The surface covered by this nanobody belonged to a bacterial DUF3253 domain-containing protein. It comprised a helix bearing arginines beside small residues, a loop rich in proline and aspartate, and a patch of mixed charge around the C-terminus. Every structure and every effect on binding described here was predicted by computer rather than measured.

Target sequence: MPQHERQTDQRLERAILELLDGRAPGATICPSDAARAVFEGEDDGWRALMEPARRAARRLATAGEVEITQAGRPVDPDKARGPIRIRRLR

Starting nanobody, numbered sequentially along its chain: EVQLVESGGGLVQPGGSLTLSCAASGFTFSDYIMAWYRQAPGKKRELVAAISLAGYTYYMDSVKGRFTISRDNAKNSVYLQMNSLRAEDTAVYYCARRRLGRREPDSWGQGTLVTVSS

Folding the sequences together gives this model.
């Protein structure tokens, strides 16, 4: 991967974990929370980080750090369609 | 009975390559996340790479671009291609399986030793 994309991926993974670790056990975030946290502009350019943030969530789920949920239920991150939530695995 | 049997370890010079294999039996292989862990002497066992049911991958930072995990569900096998090996890659490498939504593996192989030395 290009170095810039790798750095962005690493920042999104860290942001997901930091946001979750700063919340109560069992709390969730959405990918947009991580995208906004990493984005350094004043416009809505954070939207371009939505798909990278979803990918970061899937990598963390594969690593065992988080789980992906929809409608409060854990879902297979490989099959999930539509809006997701991310929960820290303890 | 669940079995995970690693092979492919050995002695290799820095910059060299090895392919590790893990043959799985006793469970529905395609239902599990598969992973490679490693443990160097005096160190904690650490996650090296993992591959999801549909083939999404995870790699620890120090191996990205050098190691490739893959799986072959028809052969009940998972592989780790290790290129550009360095002395710090020396460790016993373990194949592991993990259920989706669990943090820790529930089964481990016996391990295969990889030594990277001049």
């Amino acid at each position: 991967m290009p170095q810039h994309e790798r750095q962005t991926d690493q920042r999104l993974e860290r942001a997901i974990l930091e946001l979750l670790d700063g919340r109560a056990p069992g709390a969730t975030i959405c990918p947009s929370d991580a995208a906004r946290a990493v984005f350094e502009g004043e416009d809505d350019g954070w939207r371009a980080l939505m798909e990278p943030a979803r990918r970061a969530a899937r990598r963390l789920a594969t690593a065992g750090e988080v789980e992906i949920t929809q409608a409060g239920r854990p879902v297979d991150p490989d099959k999930a369609r539509g809006p997701i939530r991310i929960r820290r695995l303890r | 009975e669940v079995q995970l049997v690693e092979s492919g370890g050995g002695l290799v010079q820095p910059g060299g390559s090895l392919t590790l294999s893990c043959a799985a039996s006793g469970f529905t292989f395609s239902d599990y996340i598969m992973a490679w862990y490693r443990q160097a002497p005096g160190k904690k066992r650490e996650l090296v790479a993992a591959i999801s049911l549909a083939g999404y991958t995870y790699y620890m930072d120090s191996v990205k671009g050098r190691f490739t995990i893959s799986r072959d569900n028809a052969k009940n096998s998972v592989y780790l291609q290790m290129n550009s090996l360095r002395a710090e890659d020396t460790a016993v490498y373990y194949c592991a399986r993990r259920r989706l939504g669990r943090r820790e593996p529930d089964s481990w192989g016996q391990g295969t030793l990889v030594t990277v030395s001049s």

At the start, the nanobody's framework residue L47 and CDR2 residues A50 and Y58 covered target helix residues T62 and A63. Also in CDR2, S52 and the backbone of A54 hydrogen-bonded to target D78, while Y56 lay against target R58 and D78. From CDR3, R98 hydrogen-bonded to the target backbone at A61 and T62, L100 rested on target D76 and P77, and R103 formed a salt bridge with target E65. Each round mutated the working design, the best so far, and mutations were carried forward only if predicted affinity was higher.

Round 1 combined I33R in CDR1 with Y56L, and predicted affinity was lower. Binder I33 had only grazed target T62, whereas Y56 had laid its ring against target R58 and D78. The variant could not be placed reliably on the target, so neither the added charge nor the lost ring could be singled out.

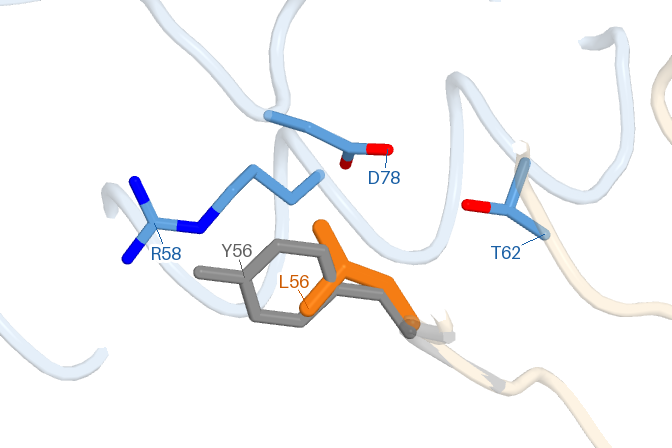
Y56L overlaid on the earlier pose, with the old side chain in gray, the new one in orange and target R58, T62 and D78 in blue. Here and below, any dashes link polar atoms that lie close in one sampled model; the text goes by what most predictions agree on, which may be fewer bonds.

Round 2 tried Y56F alone, which also lowered predicted affinity. Phenylalanine retains the ring that had met target R58 and D78 but lacks the hydroxyl. That group may have mattered in the starting design, although no dependable structure emerged to show how.

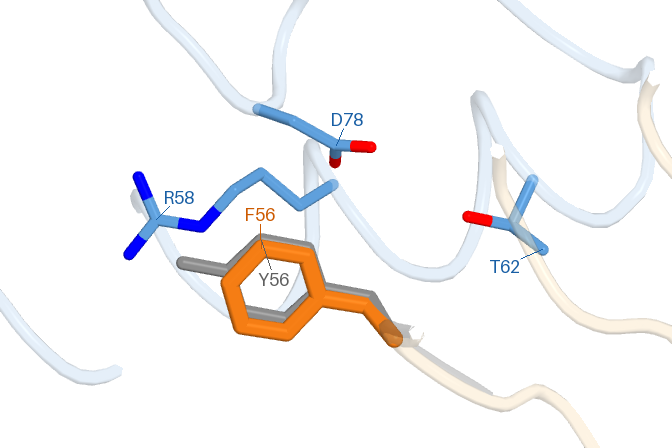
Y56F superimposed on the earlier pose, with target R58, T62 and D78.

In round 3, A54T, Y56F and R103Y together gave lower predicted affinity. Besides removing the same hydroxyl, they put a branched side chain beside target D78 and took away the positive charge paired with target E65. Any of these could have hurt, and the new contacts remained uncertain.

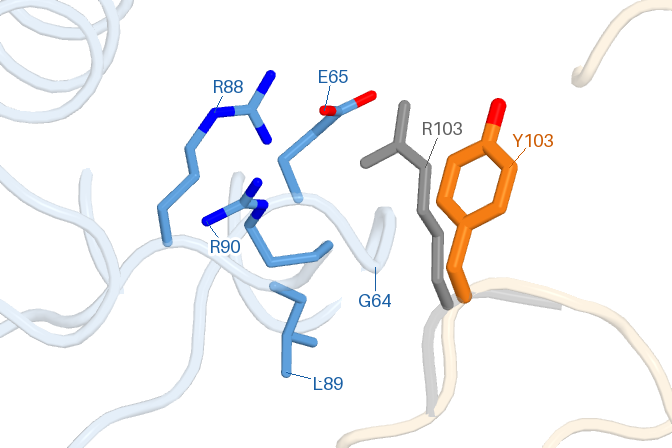
R103Y overlaid on the earlier pose, near target E65, R88 and R90.

With I33H in round 4, predicted affinity was again lower. A polar ring replaced a hydrophobic side chain at the edge of target T62. The original contact was too faint to explain the result, and the variant had no trustworthy placement.

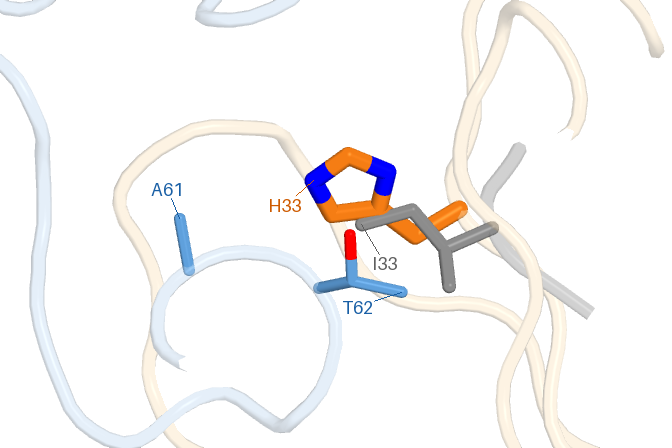
I33H beside target A61 and T62.

Round 5 introduced I33L, S52K and R103Y, and predicted affinity fell. Leucine was a mild change near target T62, but lysine replaced the small serine bonded to target D78, and tyrosine could not form a salt bridge with target E65. With the bound arrangement unresolved, crowding and lost charge were both plausible causes.

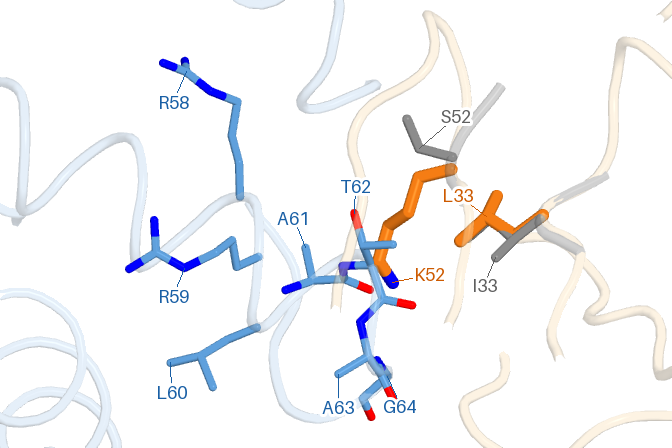
S52K and I33L on the earlier pose, with target residues R58 through G64.

S52R, L53I and L100I, tested in round 6, yielded lower predicted affinity. The isoleucines altered side-chain branching along the target loop from D76 to D78, and arginine replaced the serine bonded to target D78. Arginine can pair with aspartate, but it may have been too long here. No reliable complex was available to check this.

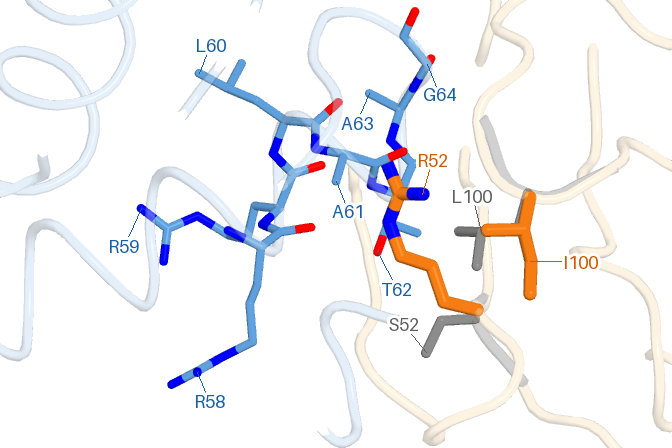
S52R and L100I overlaid on the earlier pose, alongside target R58 through G64.

Round 7 made the single mutation A54S and left predicted affinity essentially unchanged. Serine still lay against target D78, although the backbone hydrogen bond was absent. Elsewhere, binder L100 reached target V75 and binder R103 gained a hydrogen bond to the backbone of target L89. These changes may have offset one another, and the starting sequence remained the working design.

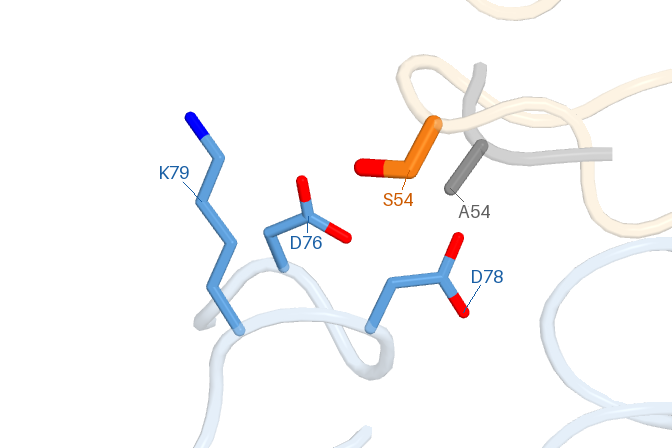
A54S with target D76, D78 and K79.

Round 8 brought together I33Y, A54S and L100I, and predicted affinity was higher. Tyrosine settled against target T62, which isoleucine had only brushed. Binder I100 covered target P74, V75 and D76, where leucine had covered D76 and P77. Binder S54 stayed against target D78, and binder R103 again bonded to the backbone of target L89.

Because A54S alone had been neutral, better packing at binder position 33 or 100 was a reasonable inference, though neither mutation was isolated. All three entered the working design.

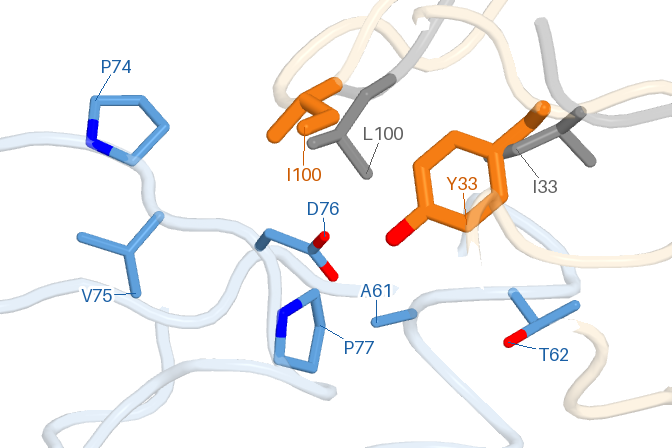
L100I and I33Y with target A61, T62 and P74 through P77.

In round 9, T57D and R103K raised predicted affinity further. Position 57 in CDR2 only skimmed target T62 before and after. Binder K103 kept the salt bridge to target E65 and the packing against target L89 and R90, and it remained near the like charge of target R88. It lost arginine's hydrogen bonds to the target backbone at G64 and L89. The contacts therefore did not explain the gain, but both mutations were carried forward.

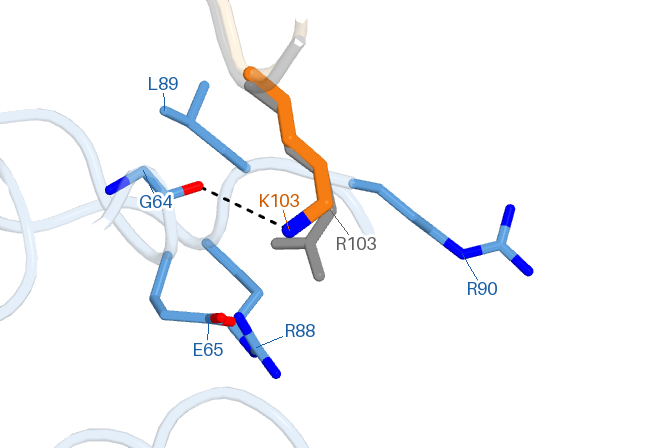
R103K among target G64, E65, R88, L89 and R90.

Pairing Y33F with R98W in round 10 made predicted affinity much lower. Both original residues had engaged target A61 and T62, Y33 by packing and R98 by hydrogen bonds to the backbone. Arginine suits the exposed carbonyl oxygens at the end of a helix, so its replacement by a rigid, uncharged ring was a likely cause. However, the variant's position was uncertain, and Y33F could have contributed.

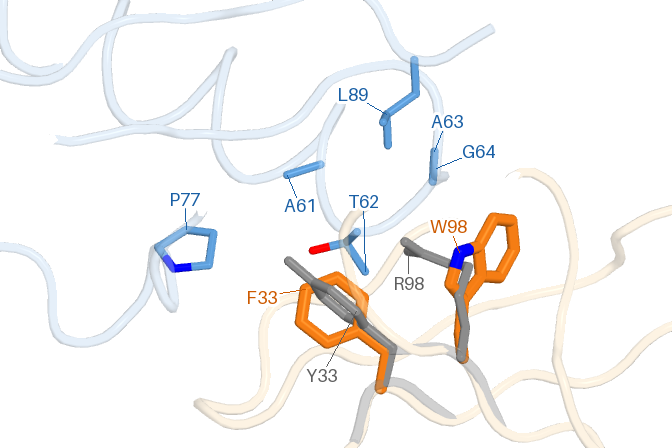
R98W and Y33F on the earlier pose, with target A61 through G64, P77 and L89.

Round 11 tested I100K, and predicted affinity dropped. Isoleucine had fitted against target P74, V75 and D76, whereas lysine made only glancing contact with V75 and D76 and formed no salt bridge. Despite its aspartate, this stretch of the target appeared to favor hydrophobic packing over an opposite charge.

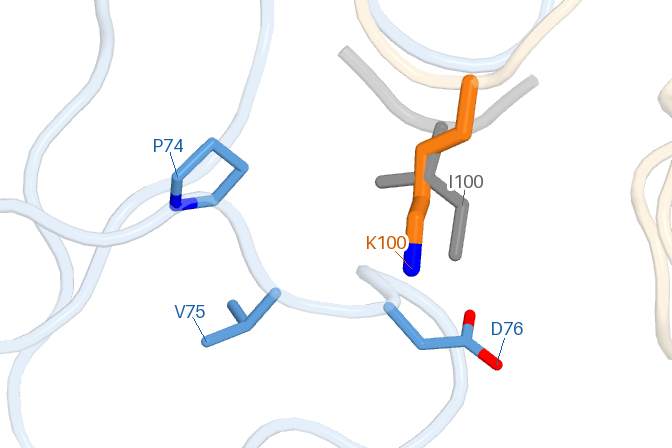
I100K beside target P74, V75 and D76.

Predicted affinity for round 12's combination of S52K, Y56E and Y58F was far lower. In the working design, S52 hydrogen-bonded to target D78, Y56 now hydrogen-bonded to target R58 as well as packing there, and Y58 covered target T62 and A63. No credible bound structure was obtained. Losing both hydrogen bonds and a ring while placing an acid near target D78 may have been too disruptive.

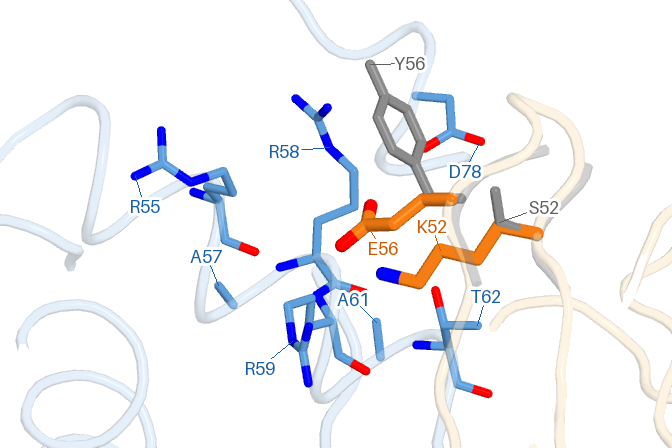
S52K and Y56E superimposed on the earlier pose, with target residues including R55, R58, R59 and D78.

Round 13 returned to Y56F, and this time predicted affinity was higher. The ring gave up its hydrogen bond to target R58 and its contact with target D78, and instead lay against target R55, R58 and R59. Arginines offer long aliphatic stems and flat charged ends, both good partners for an aromatic ring.

The same mutation had lowered predicted affinity in round 2, so the mutations adopted since then presumably allowed this arrangement. A substitution's value can depend on the sequence around it. F56 joined the working design.

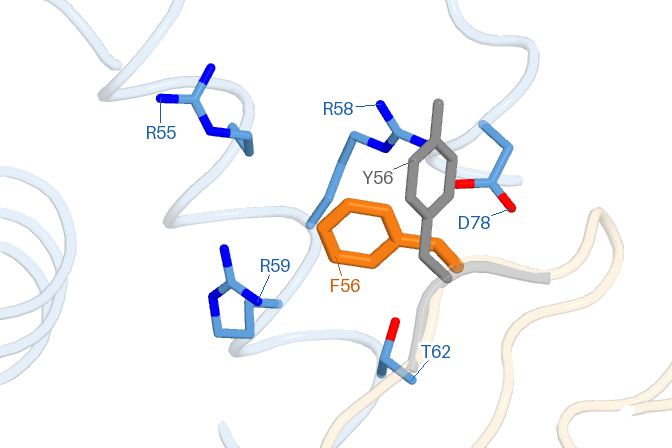
Y56F with target R55, R58, R59, T62 and D78.

F56Q followed in round 14 and gave lower predicted affinity. Glutamine touched target R58 but not R55 or R59. In addition, binder L53 lost its packing against target D76, and binder I100 came away from target P74. The ring seemed both to cover the arginines and to help seat neighboring parts of the interface.

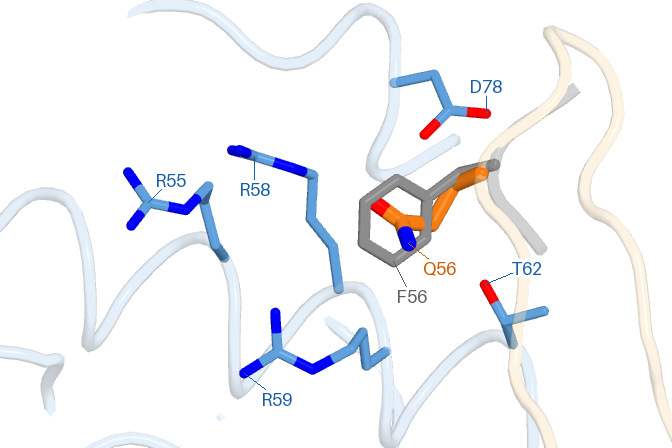
F56Q with target R55, R58, R59, T62 and D78.

Round 15 combined I51Y, F56P and K103D, and predicted affinity fell steeply. Binder I51, in CDR2, had scarcely met target T62. Proline removed the ring from the target's arginines and could have distorted CDR2, while aspartate put a negative charge where lysine had paired with target E65. The complex could not be modelled with confidence, and these effects could not be separated.

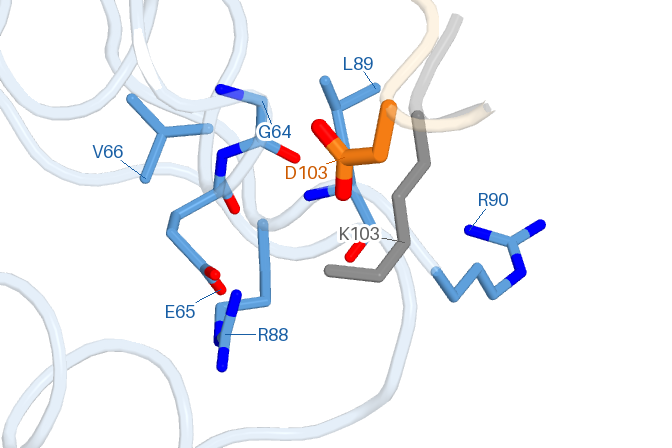
K103D overlaid on the earlier pose, near target E65, R88, L89 and R90.

After R102E in round 16, predicted affinity was about the same. This CDR3 position hardly reached target L89 with either side chain, which probably explained why it tolerated a charge reversal. Binder Y58 gained contact with target R59 without evident benefit, and the mutation was not kept.

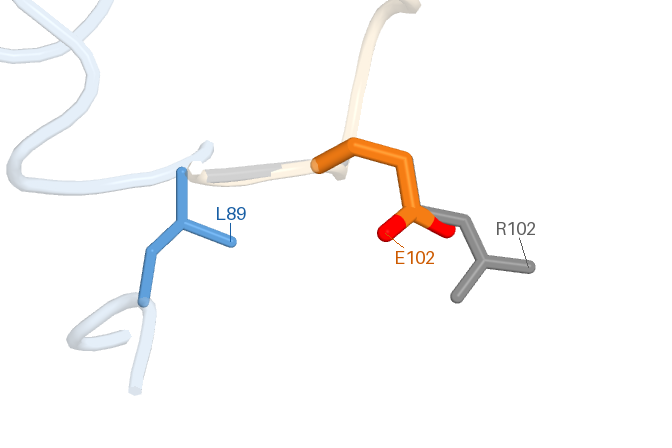
R102E near target L89.

Round 17 tried K103P, which lowered predicted affinity. Proline still touched target R90 but lost the salt bridge to target E65 and the packing against target L89, while binder I100 lost target P74. Any relief from repulsion by target R88 apparently failed to compensate, and proline's constrained backbone may also have shifted CDR3.

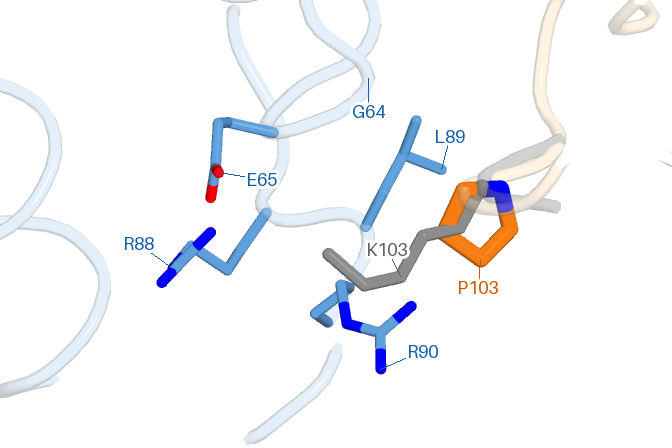
K103P among target G64, E65, R88, L89 and R90.

In round 18, S54Y produced much lower predicted affinity. In the working design, serine sat against target D78, and its backbone hydrogen bond to that residue had returned. The tyrosine variant had no well-defined placement. Since alanine and serine had performed alike, the likeliest reading was that this site lacked room for a large ring.

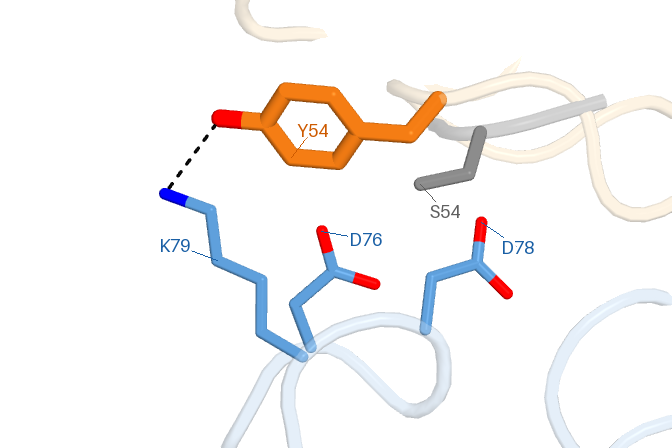
S54Y with target D76, D78 and K79.

Round 19 paired Y33T with S52G, and predicted affinity was sharply lower. Threonine removed the ring that had covered target A61 and T62, and glycine removed the hydroxyl bonded to target D78. Both changes plausibly stripped away useful contacts, though the variant's arrangement was too uncertain to show which mattered more.

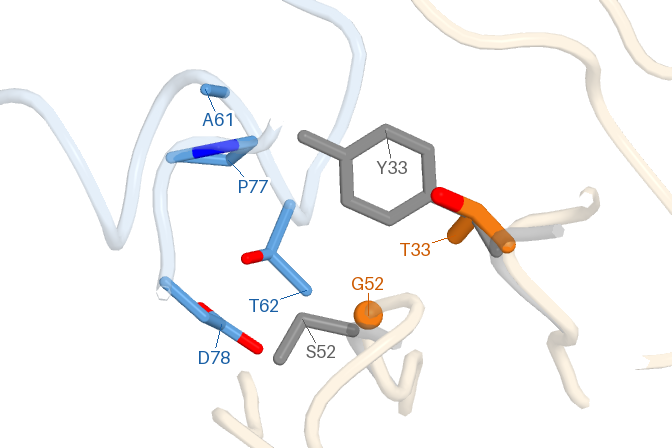
Y33T and S52G with target A61, T62, P77 and D78.

The best design overall was the working design from round 13, carrying I33Y, A54S, Y56F, T57D, L100I and R103K. Its predicted affinity was far higher than that of the start, and its interface was modelled with moderate confidence.

Final sequence: EVQLVESGGGLVQPGGSLTLSCAASGFTFSDYYMAWYRQAPGKKRELVAAISLSGFDYYMDSVKGRFTISRDNAKNSVYLQMNSLRAEDTAVYYCARRRIGRKEPDSWGQGTLVTVSS

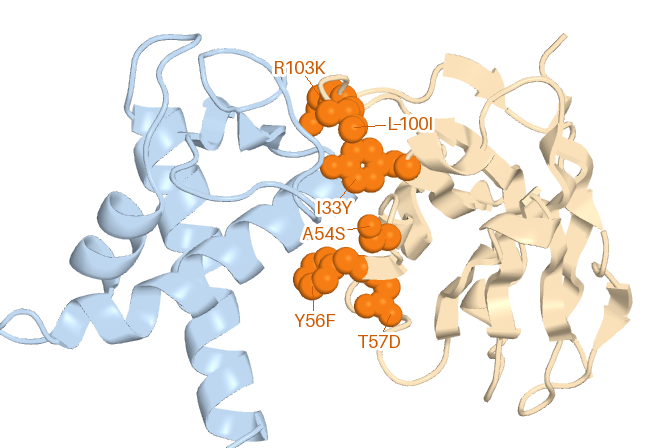
The whole final complex, with the target in pale blue, the nanobody in pale orange and side chains that differ from the start as orange spheres.

The predictions favored a binder that enclosed the end of the target helix, A61 to A63, with Y33, L47, A50 and Y58 supplying packing and R98 supplying hydrogen bonds to the backbone. Against the helix's arginines they favored an aromatic ring at binder position 56, with phenylalanine preferred to tyrosine only once the other mutations were present. Along the target loop, they favored serine at binder position 52 and a small residue at 54 beside target D78, leucine at 53 against target D76, and a hydrophobic residue such as isoleucine at 100 against target P74 to D76. Target E65 was best matched by a positive side chain at binder position 103, lysine in the best design.

The predictions argued against bulk at binder position 54, histidine at 33, a nonaromatic residue at 56, lysine at 100 and loss of the positive charge at 103. Replacing binder S52 or R98 was also disfavored, although that evidence came only from combined mutations.